The starting design is a nanobody that sits across a stretch of loop on a NIPSNAP domain-containing protein from Sulfobacillus, with its CDR3 reaching toward a neighbouring helix.

Target: MTRYIVEFRTNPGEGDKAMGLFRQMKEYFKNQHQKTLEVFYQAFGAPGTFQAVMDFESLAQLETLANAIRKDPAYQRLSDEARRVFTADSFSTSVYYQV

Starting nanobody: QVQLQESGGGLVQAGGSLRLSCAASGNIFSDDSMGWYRQAPGKEREFVAAILVSGFANYADSVKGRFTISRDNAKNTVYLQMNSLKPEDTAVYYCASLFYDYWGQGTQVTVSS

Predicted complex (target, then binder):
């Protein structure tokens, strides 16, 4: 199992828009790619801090999805909204392998 | 849109106590974690304490044993009881919601020697 994790923060004043965007992103990945996106907020720590998590069978499956969404205009529209809602330099990506 | 309003700040002598309050408008309070943060002049804002919806709380090491966070869900209010105050506790204290990232305007706490 390969676990993909992205941590990021909201822009000041944009927190109420994040829930709607998470819903749209979850629906996109479920409907278009049969993938479950889980989103968590940091309950002890910096306000407006989130992790998005997706699990893959392999790194190859992750790379296949990444290539597909880069070409999809529907994903590009969601990604453009995310750049307005979330702080661009706050994104931190991690990949974990199951032992 | 939720608004957070802090109150209870002021001037106090070292060793004294203050109780801060943060009232939330709207429905956010019962489904979000709430926290207190502080910023002294020329310093970065730092975490003080936070409390889950369940009432479970966490504190910065610098305030453990002296400060107590609590919440009254019926009143949509979070409290910070500050005891044994020190000059280094001097700061503007902010209330914030953890998911929605709402912030109050801040209340000044000044601890004199």
């Amino acid at each position: 199992m390969t676990r993909y994790i992205v941590e990021f923060r909201t822009n000041p004043g944009e927190g109420d828009k994040a829930m709607g965007l998470f819903r749209q992103m979850k629906e996109y990945f479920k409907n278009q790619h049969q993938k479950t996106l889980e989103v968590f907020y940091q309950a002890f720590g910096a306000p407006g801090t989130f992790q998005a998590v997706m699990d893959f069978e392999s790194l190859a499956q992750l790379e296949t999805l990444a290539n597909a969404i880069r070409k999809d205009p529907a994903y590009q529209r969601l990604s453009d909204e995310a750049r307005r809602v979330f702080t661009a330099d706050s994104f931190s990506t991690s990949v974990y392998y199951q032992v | 849109q939720v608004q957070l309003q802090e109150s209870g700040g002021g001037l106090v002598q070292a060793g004294g106590s203050l109780r801060l309050s943060c009232a939330a408008s709207g429905n956010i309070f019962s489904d979000d974690s709430m926290g207190w943060y502080r910023q002294a002049p020329g310093k970065e804002r730092e975490f003080v304490a936070a409390i889950l919806v369940s009432g479970f709380a966490n504190y910065a090491d610098s305030v453990k044993g002296r400060f107590t966070i609590s919440r009254d869900n019926a009143k949509n209010t979070v409290y910070l009881q500050m005891n044994s105050l020190k000059p280094e506790d001097t700061a503007v204290y902010y209330c914030a919601s953890l998911f929605y990232d709402y912030w109050g305007q801040g209340t000044q706490v000044t601890v004199s020697s």

Numbering runs sequentially along each chain, not by an antibody scheme. The nanobody's CDR2 residues A50, L52, F56 and N58 gather around target F44, while framework Y37 and W103 meet target P47. In CDR3, L98 lies along the same loop, F99 rests against target M19, F22, Y41 and F50, and D101 hydrogen-bonds to target T10. All structures and shifts in binding described here come from computation, and none has been measured.

The first step changes L to Q at position 98, which is predicted to be tolerated. Glutamine loses leucine's contact with target A43, but its amide hydrogen-bonds to the backbone of target Q42 and G45, plausibly an even trade. The starting design stays the best so far.

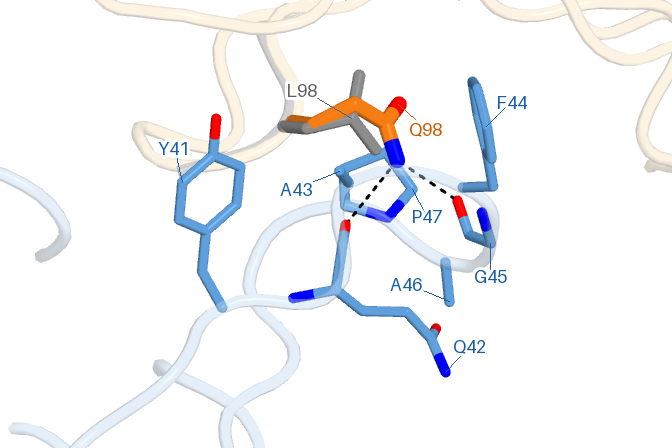
L to Q at position 98 beside target Y41 through P47, with the old side chain gray, the new one orange and target residues blue. In every panel, a dashed line is a polar contact in that particular model; a bond that most other predictions lack is treated as absent in the text.

Changing F to Y at position 56 together with L to T at position 98 is predicted to be severely damaging. The original side chains touch target F44 and target Y41, A43 and P47, respectively. The variant has no reliable placement, so neither change can be singled out.

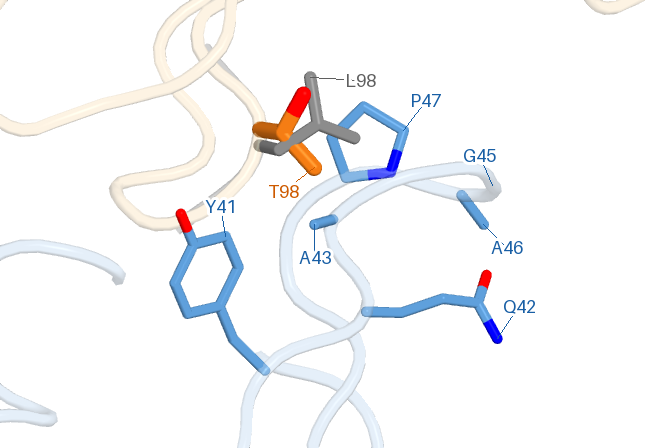
L to T at position 98, laid onto the earlier design's pose, near target Y41, A43 and P47.

In CDR1, S to T at position 33 is predicted to be tolerated. Threonine keeps the hydrogen bond to target Y41 and the contact with target A43. It also leans on Y41, without evident benefit, so serine stays.

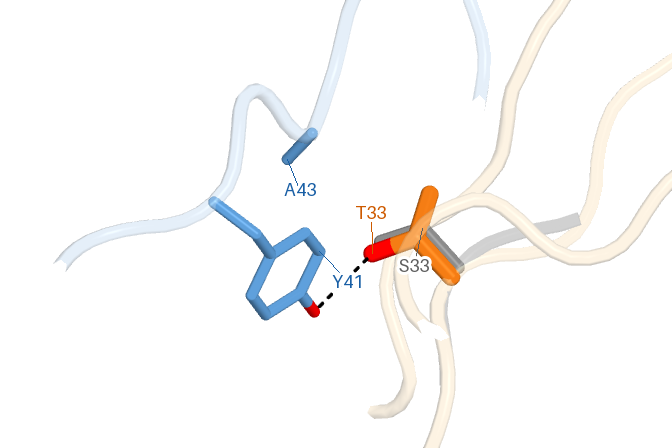
S to T at position 33, with target Y41 and A43.

Next come N to W at position 58 and D to L at position 101, a pair predicted to be very damaging. No trustworthy pose emerges. Tryptophan might crowd target F44, and leucine's side chain cannot hydrogen-bond to target T10, but the two possibilities are not separated.

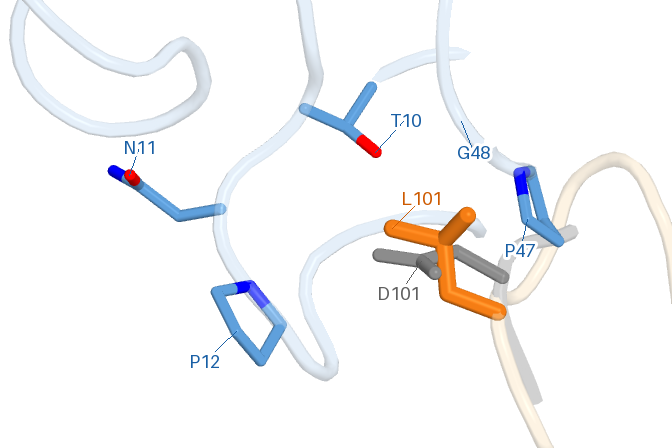
D to L at position 101, with target T10, N11, P12, P47 and G48.

On its own, Y to Q at position 100 is predicted to be strongly damaging, and the complex can no longer be modelled with confidence. The tyrosine only grazes target G15, D16 and M19, so its contacts do not explain a loss this large.

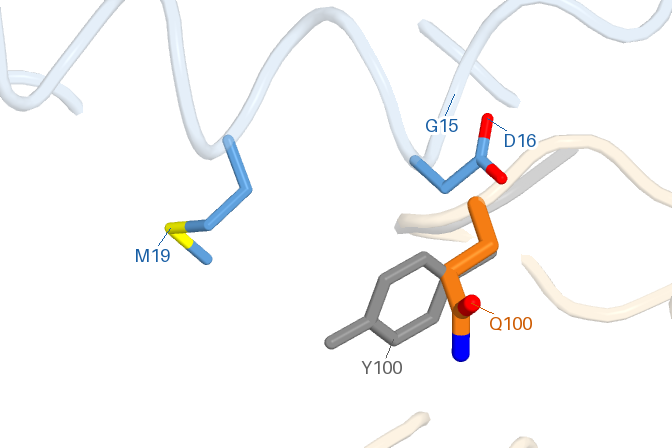
Y to Q at position 100, with target G15, D16 and M19.

The combination of L to V at position 52 and D to N at position 101 is predicted to be advantageous. Valine keeps target F44 and lets go of A43. Asparagine retains the bond to target T10, adds one to its backbone, touches P12 and makes a main-chain bond with G13. Nearby, nanobody Y100 gains a main-chain bond with target G15, and nanobody Y102 meets G13. A neutral amide may settle against this loop more easily than a carboxylate, though the credit belongs to the pair. Both changes carry forward in the best design so far.

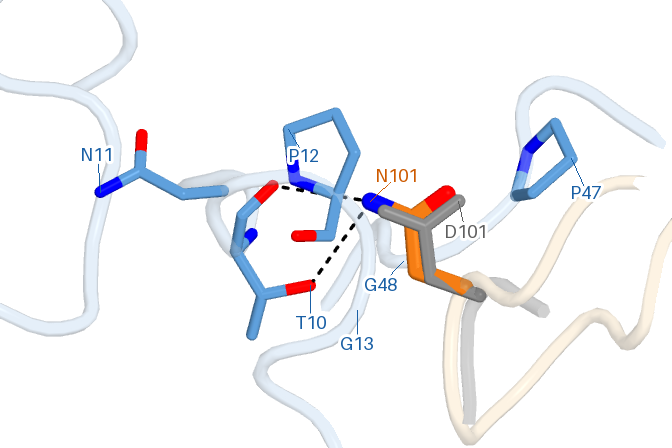
D to N at position 101, with target T10 through G13, P47 and G48.

Changing N to A at position 58 and L to I at position 98 is predicted to be tolerated. Alanine still touches target F44, suggesting that the amide is dispensable, and isoleucine reproduces leucine's contacts. Neither change is kept.

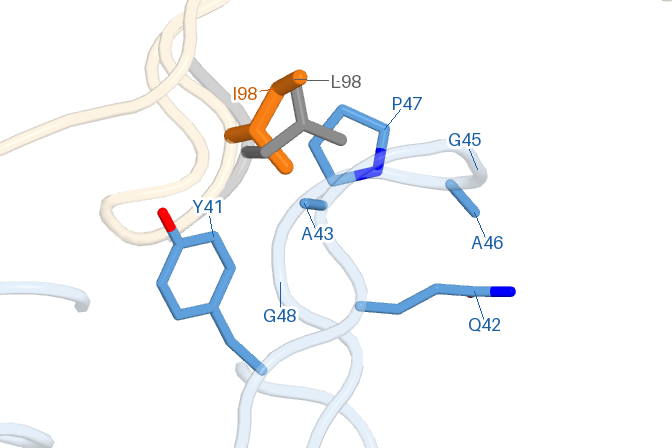
L to I at position 98, with target Y41, A43, P47 and G48.

N to H at position 101 is predicted to be advantageous. Histidine preserves asparagine's hydrogen bonds to target T10 and G13 and extends its contacts to N11, while nanobody S33 settles against target Y41. The imidazole probably helps by covering more of the loop while still offering polar nitrogens. With V52 and H101, this becomes the best design so far.

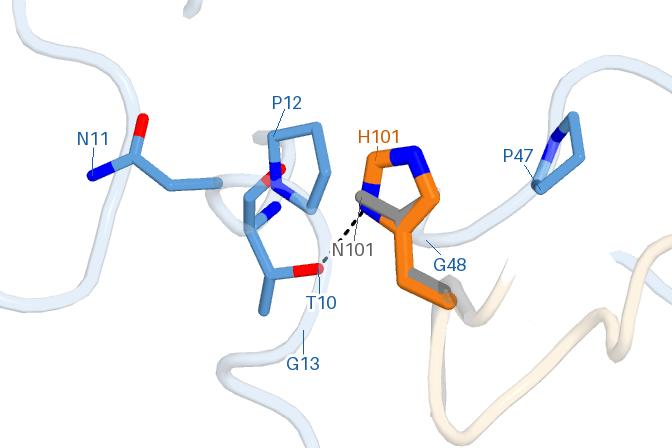
N to H at position 101, with target T10 through G13, P47 and G48.

Pairing L to I at position 98 with H to Y at position 101 is predicted to be heavily damaging. Isoleucine keeps leucine's contacts. Tyrosine covers the same target surface as histidine but loses the hydrogen bonding to T10, and nanobody A96 parts from target P47. Suspicion falls on the tyrosine, whose hydroxyl probably lies too far out to stand in for a ring nitrogen.

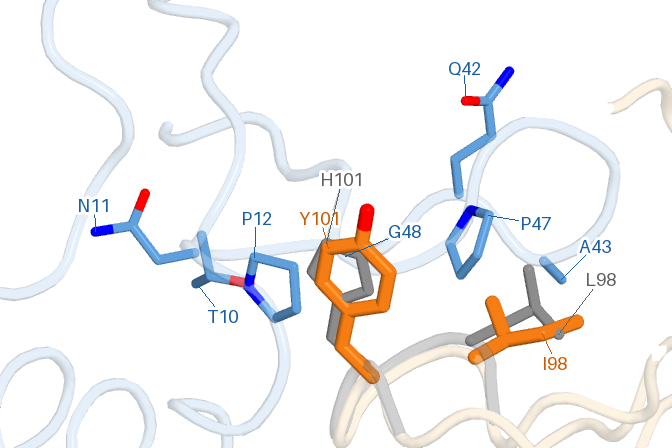
H to Y at position 101 and L to I at position 98, with target T10, N11, P12, A43 and P47.

F to I at position 99 with Y to R at position 100 is predicted to be tolerated. Isoleucine holds target M19, Y41 and F50 but falls short of F22, and nanobody F47 picks up target F44. Arginine keeps the main-chain bond with target G15 and forms a salt bridge with D16. Position 100 can therefore do without a ring, at least in this design, but neither change is kept.

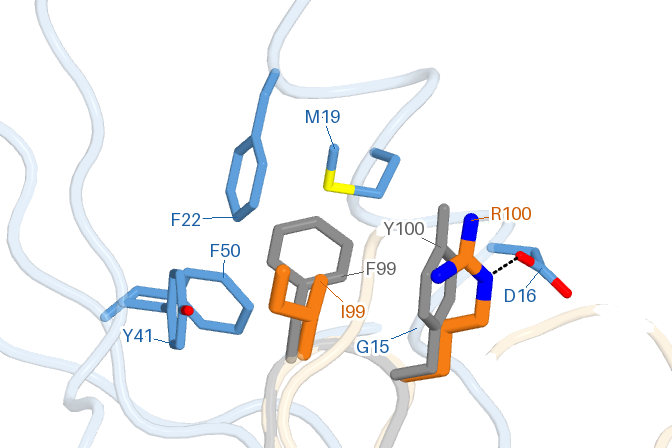
F to I at position 99 and Y to R at position 100, with target G15, D16, M19, F22, Y41 and F50.

Taken alone, F to I at position 99 is also predicted to be tolerated. Contact with target F22 again disappears, perhaps offset by nanobody Y100 meeting target M19 and nanobody F47 meeting target F44. By comparison, the arginine in the previous step appears to add little despite its salt bridge. F99 stays.

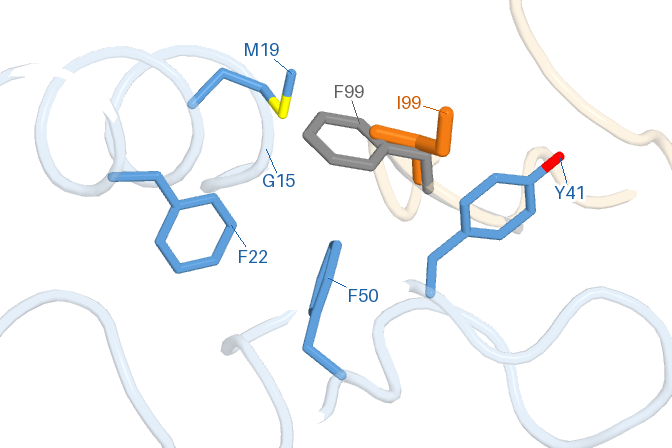
F to I at position 99, with target G15, M19, F22, Y41 and F50.

A large loss follows L to P at position 98 with F to P at position 99: the pair is predicted to be damaging. Both prolines touch target Y41, and the main-chain bond to G48 survives, but their positions lose contact with target A43, P47, M19, F22 and F50. Nanobody H101 loses its bond to the target T10 side chain, and nanobody S33 shifts from target Y41 to A43. Consecutive prolines likely distort CDR3 as well as removing hydrophobic bulk.

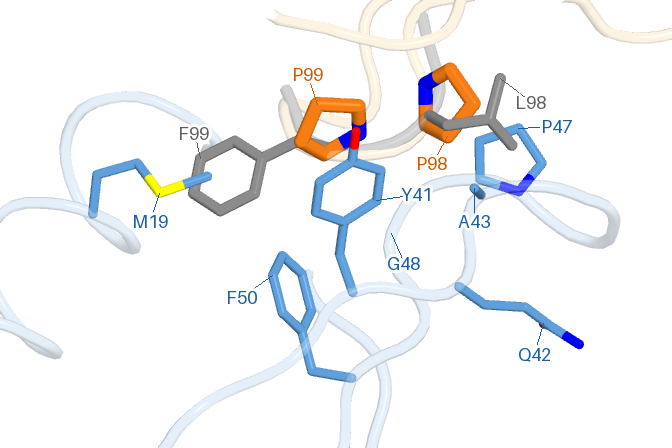
L to P at position 98 and F to P at position 99, with target M19, Y41, A43, P47 and F50.

F to H at position 99 is predicted to be damaging. Histidine touches target M19, Y41 and F50 and misses F22, just as the tolerated isoleucine does, so the likelier problem is a polar ring in a greasy patch. Nanobody Y100 also trades target D16 for M19, and a new bond from nanobody H101 to the backbone of target P47 does not make up the loss.

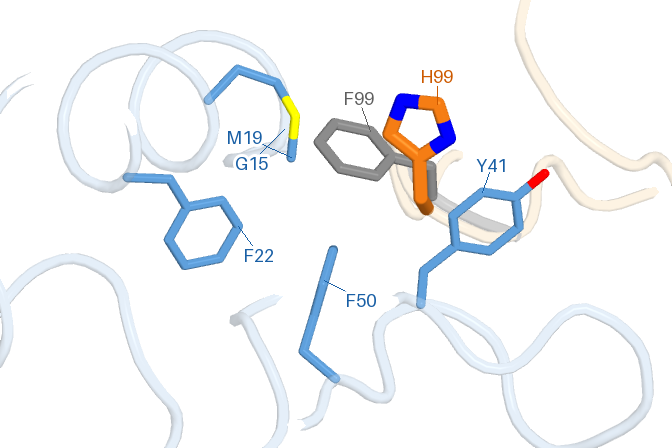
F to H at position 99, with target G15, M19, F22, Y41 and F50.

Back in CDR2, F to W at position 56 is predicted to be tolerated. The larger ring lies against target F44 as before and finds no new partner, so the best design so far keeps phenylalanine.

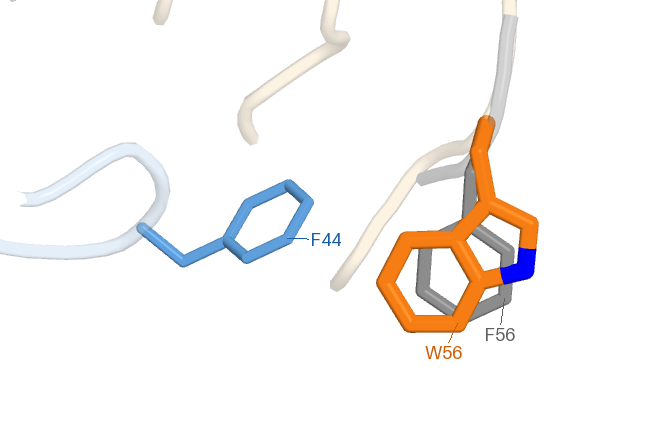
F to W at position 56, with target F44.

Also predicted to be tolerated is N to H at position 58. Like asparagine and alanine, histidine simply touches target F44, and the change is not kept.

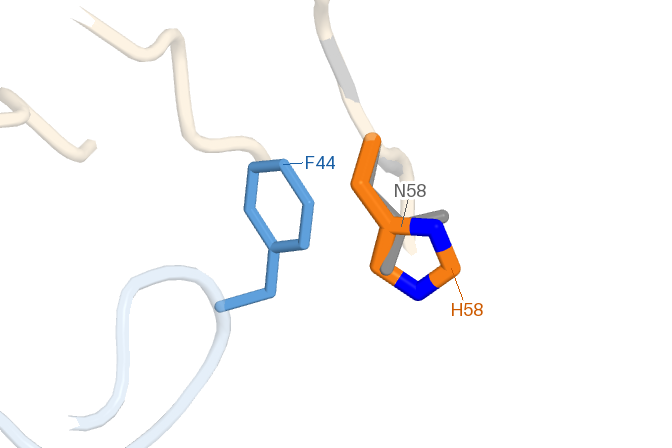
N to H at position 58, with target F44.

By itself, L to I at position 98 is predicted to be tolerated. Isoleucine keeps target Y41, A43 and the main-chain bond with G48, though here it slips off P47. Leucine stays, and the result strengthens the case that Y101 causes the loss when the two are combined.

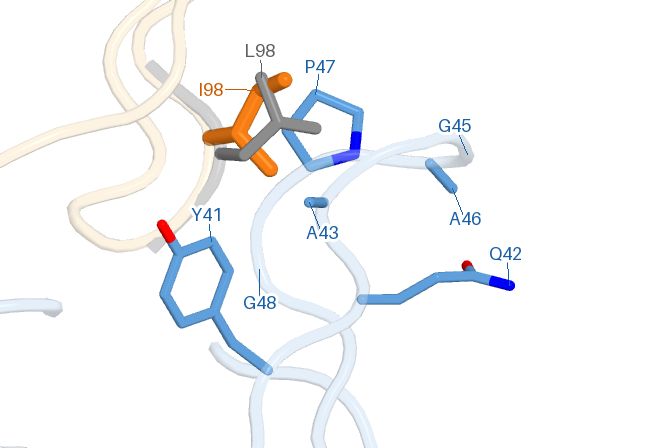
L to I at position 98, with target Y41, A43, P47 and G48.

The best design overall differs from the start by L to V at position 52 and D to H at position 101. It is predicted to bind far better, with moderate confidence in the modelled interface.

Final nanobody: QVQLQESGGGLVQAGGSLRLSCAASGNIFSDDSMGWYRQAPGKEREFVAAIVVSGFANYADSVKGRFTISRDNAKNTVYLQMNSLKPEDTAVYYCASLFYHYWGQGTQVTVSS

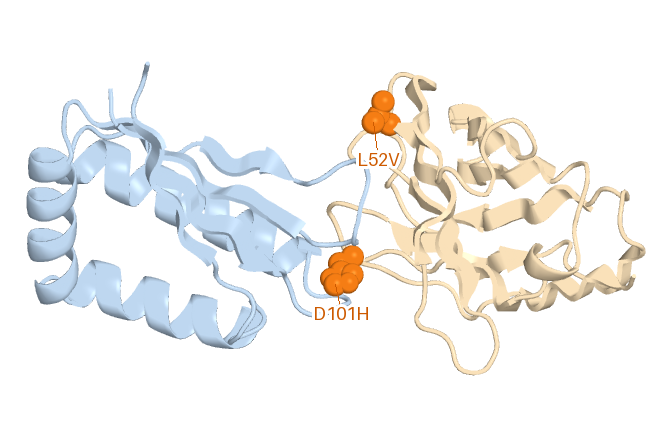
The whole final complex, with the target pale blue, the nanobody pale orange and the side chains that differ from the start as orange spheres.

What the predictions favor for this target is a CDR3 that hydrogen-bonds along the T10 to G15 stretch while covering the hydrophobic patch beside it. Nanobody position 101 does best with a compact side chain that can bond to target T10, histidine ahead of asparagine. Position 99 wants a sizeable nonpolar residue, phenylalanine or isoleucine, against target M19, Y41 and F50. Position 98 accepts leucine, isoleucine or glutamine, and position 100 tyrosine or arginine. Around target F44 there is latitude, with V at 52, F or W at 56, and N, A or H at 58. Serine or threonine at 33 supplies the bond to target Y41, while nanobody Y37 and W103, never varied, flank target P47.

The predictions argue against histidine at 99, glutamine at 100, paired prolines at 98 and 99, and very probably tyrosine at 101. Y56 with T98 and W58 with L101 are disfavored as pairs, with the individual contributions unresolved.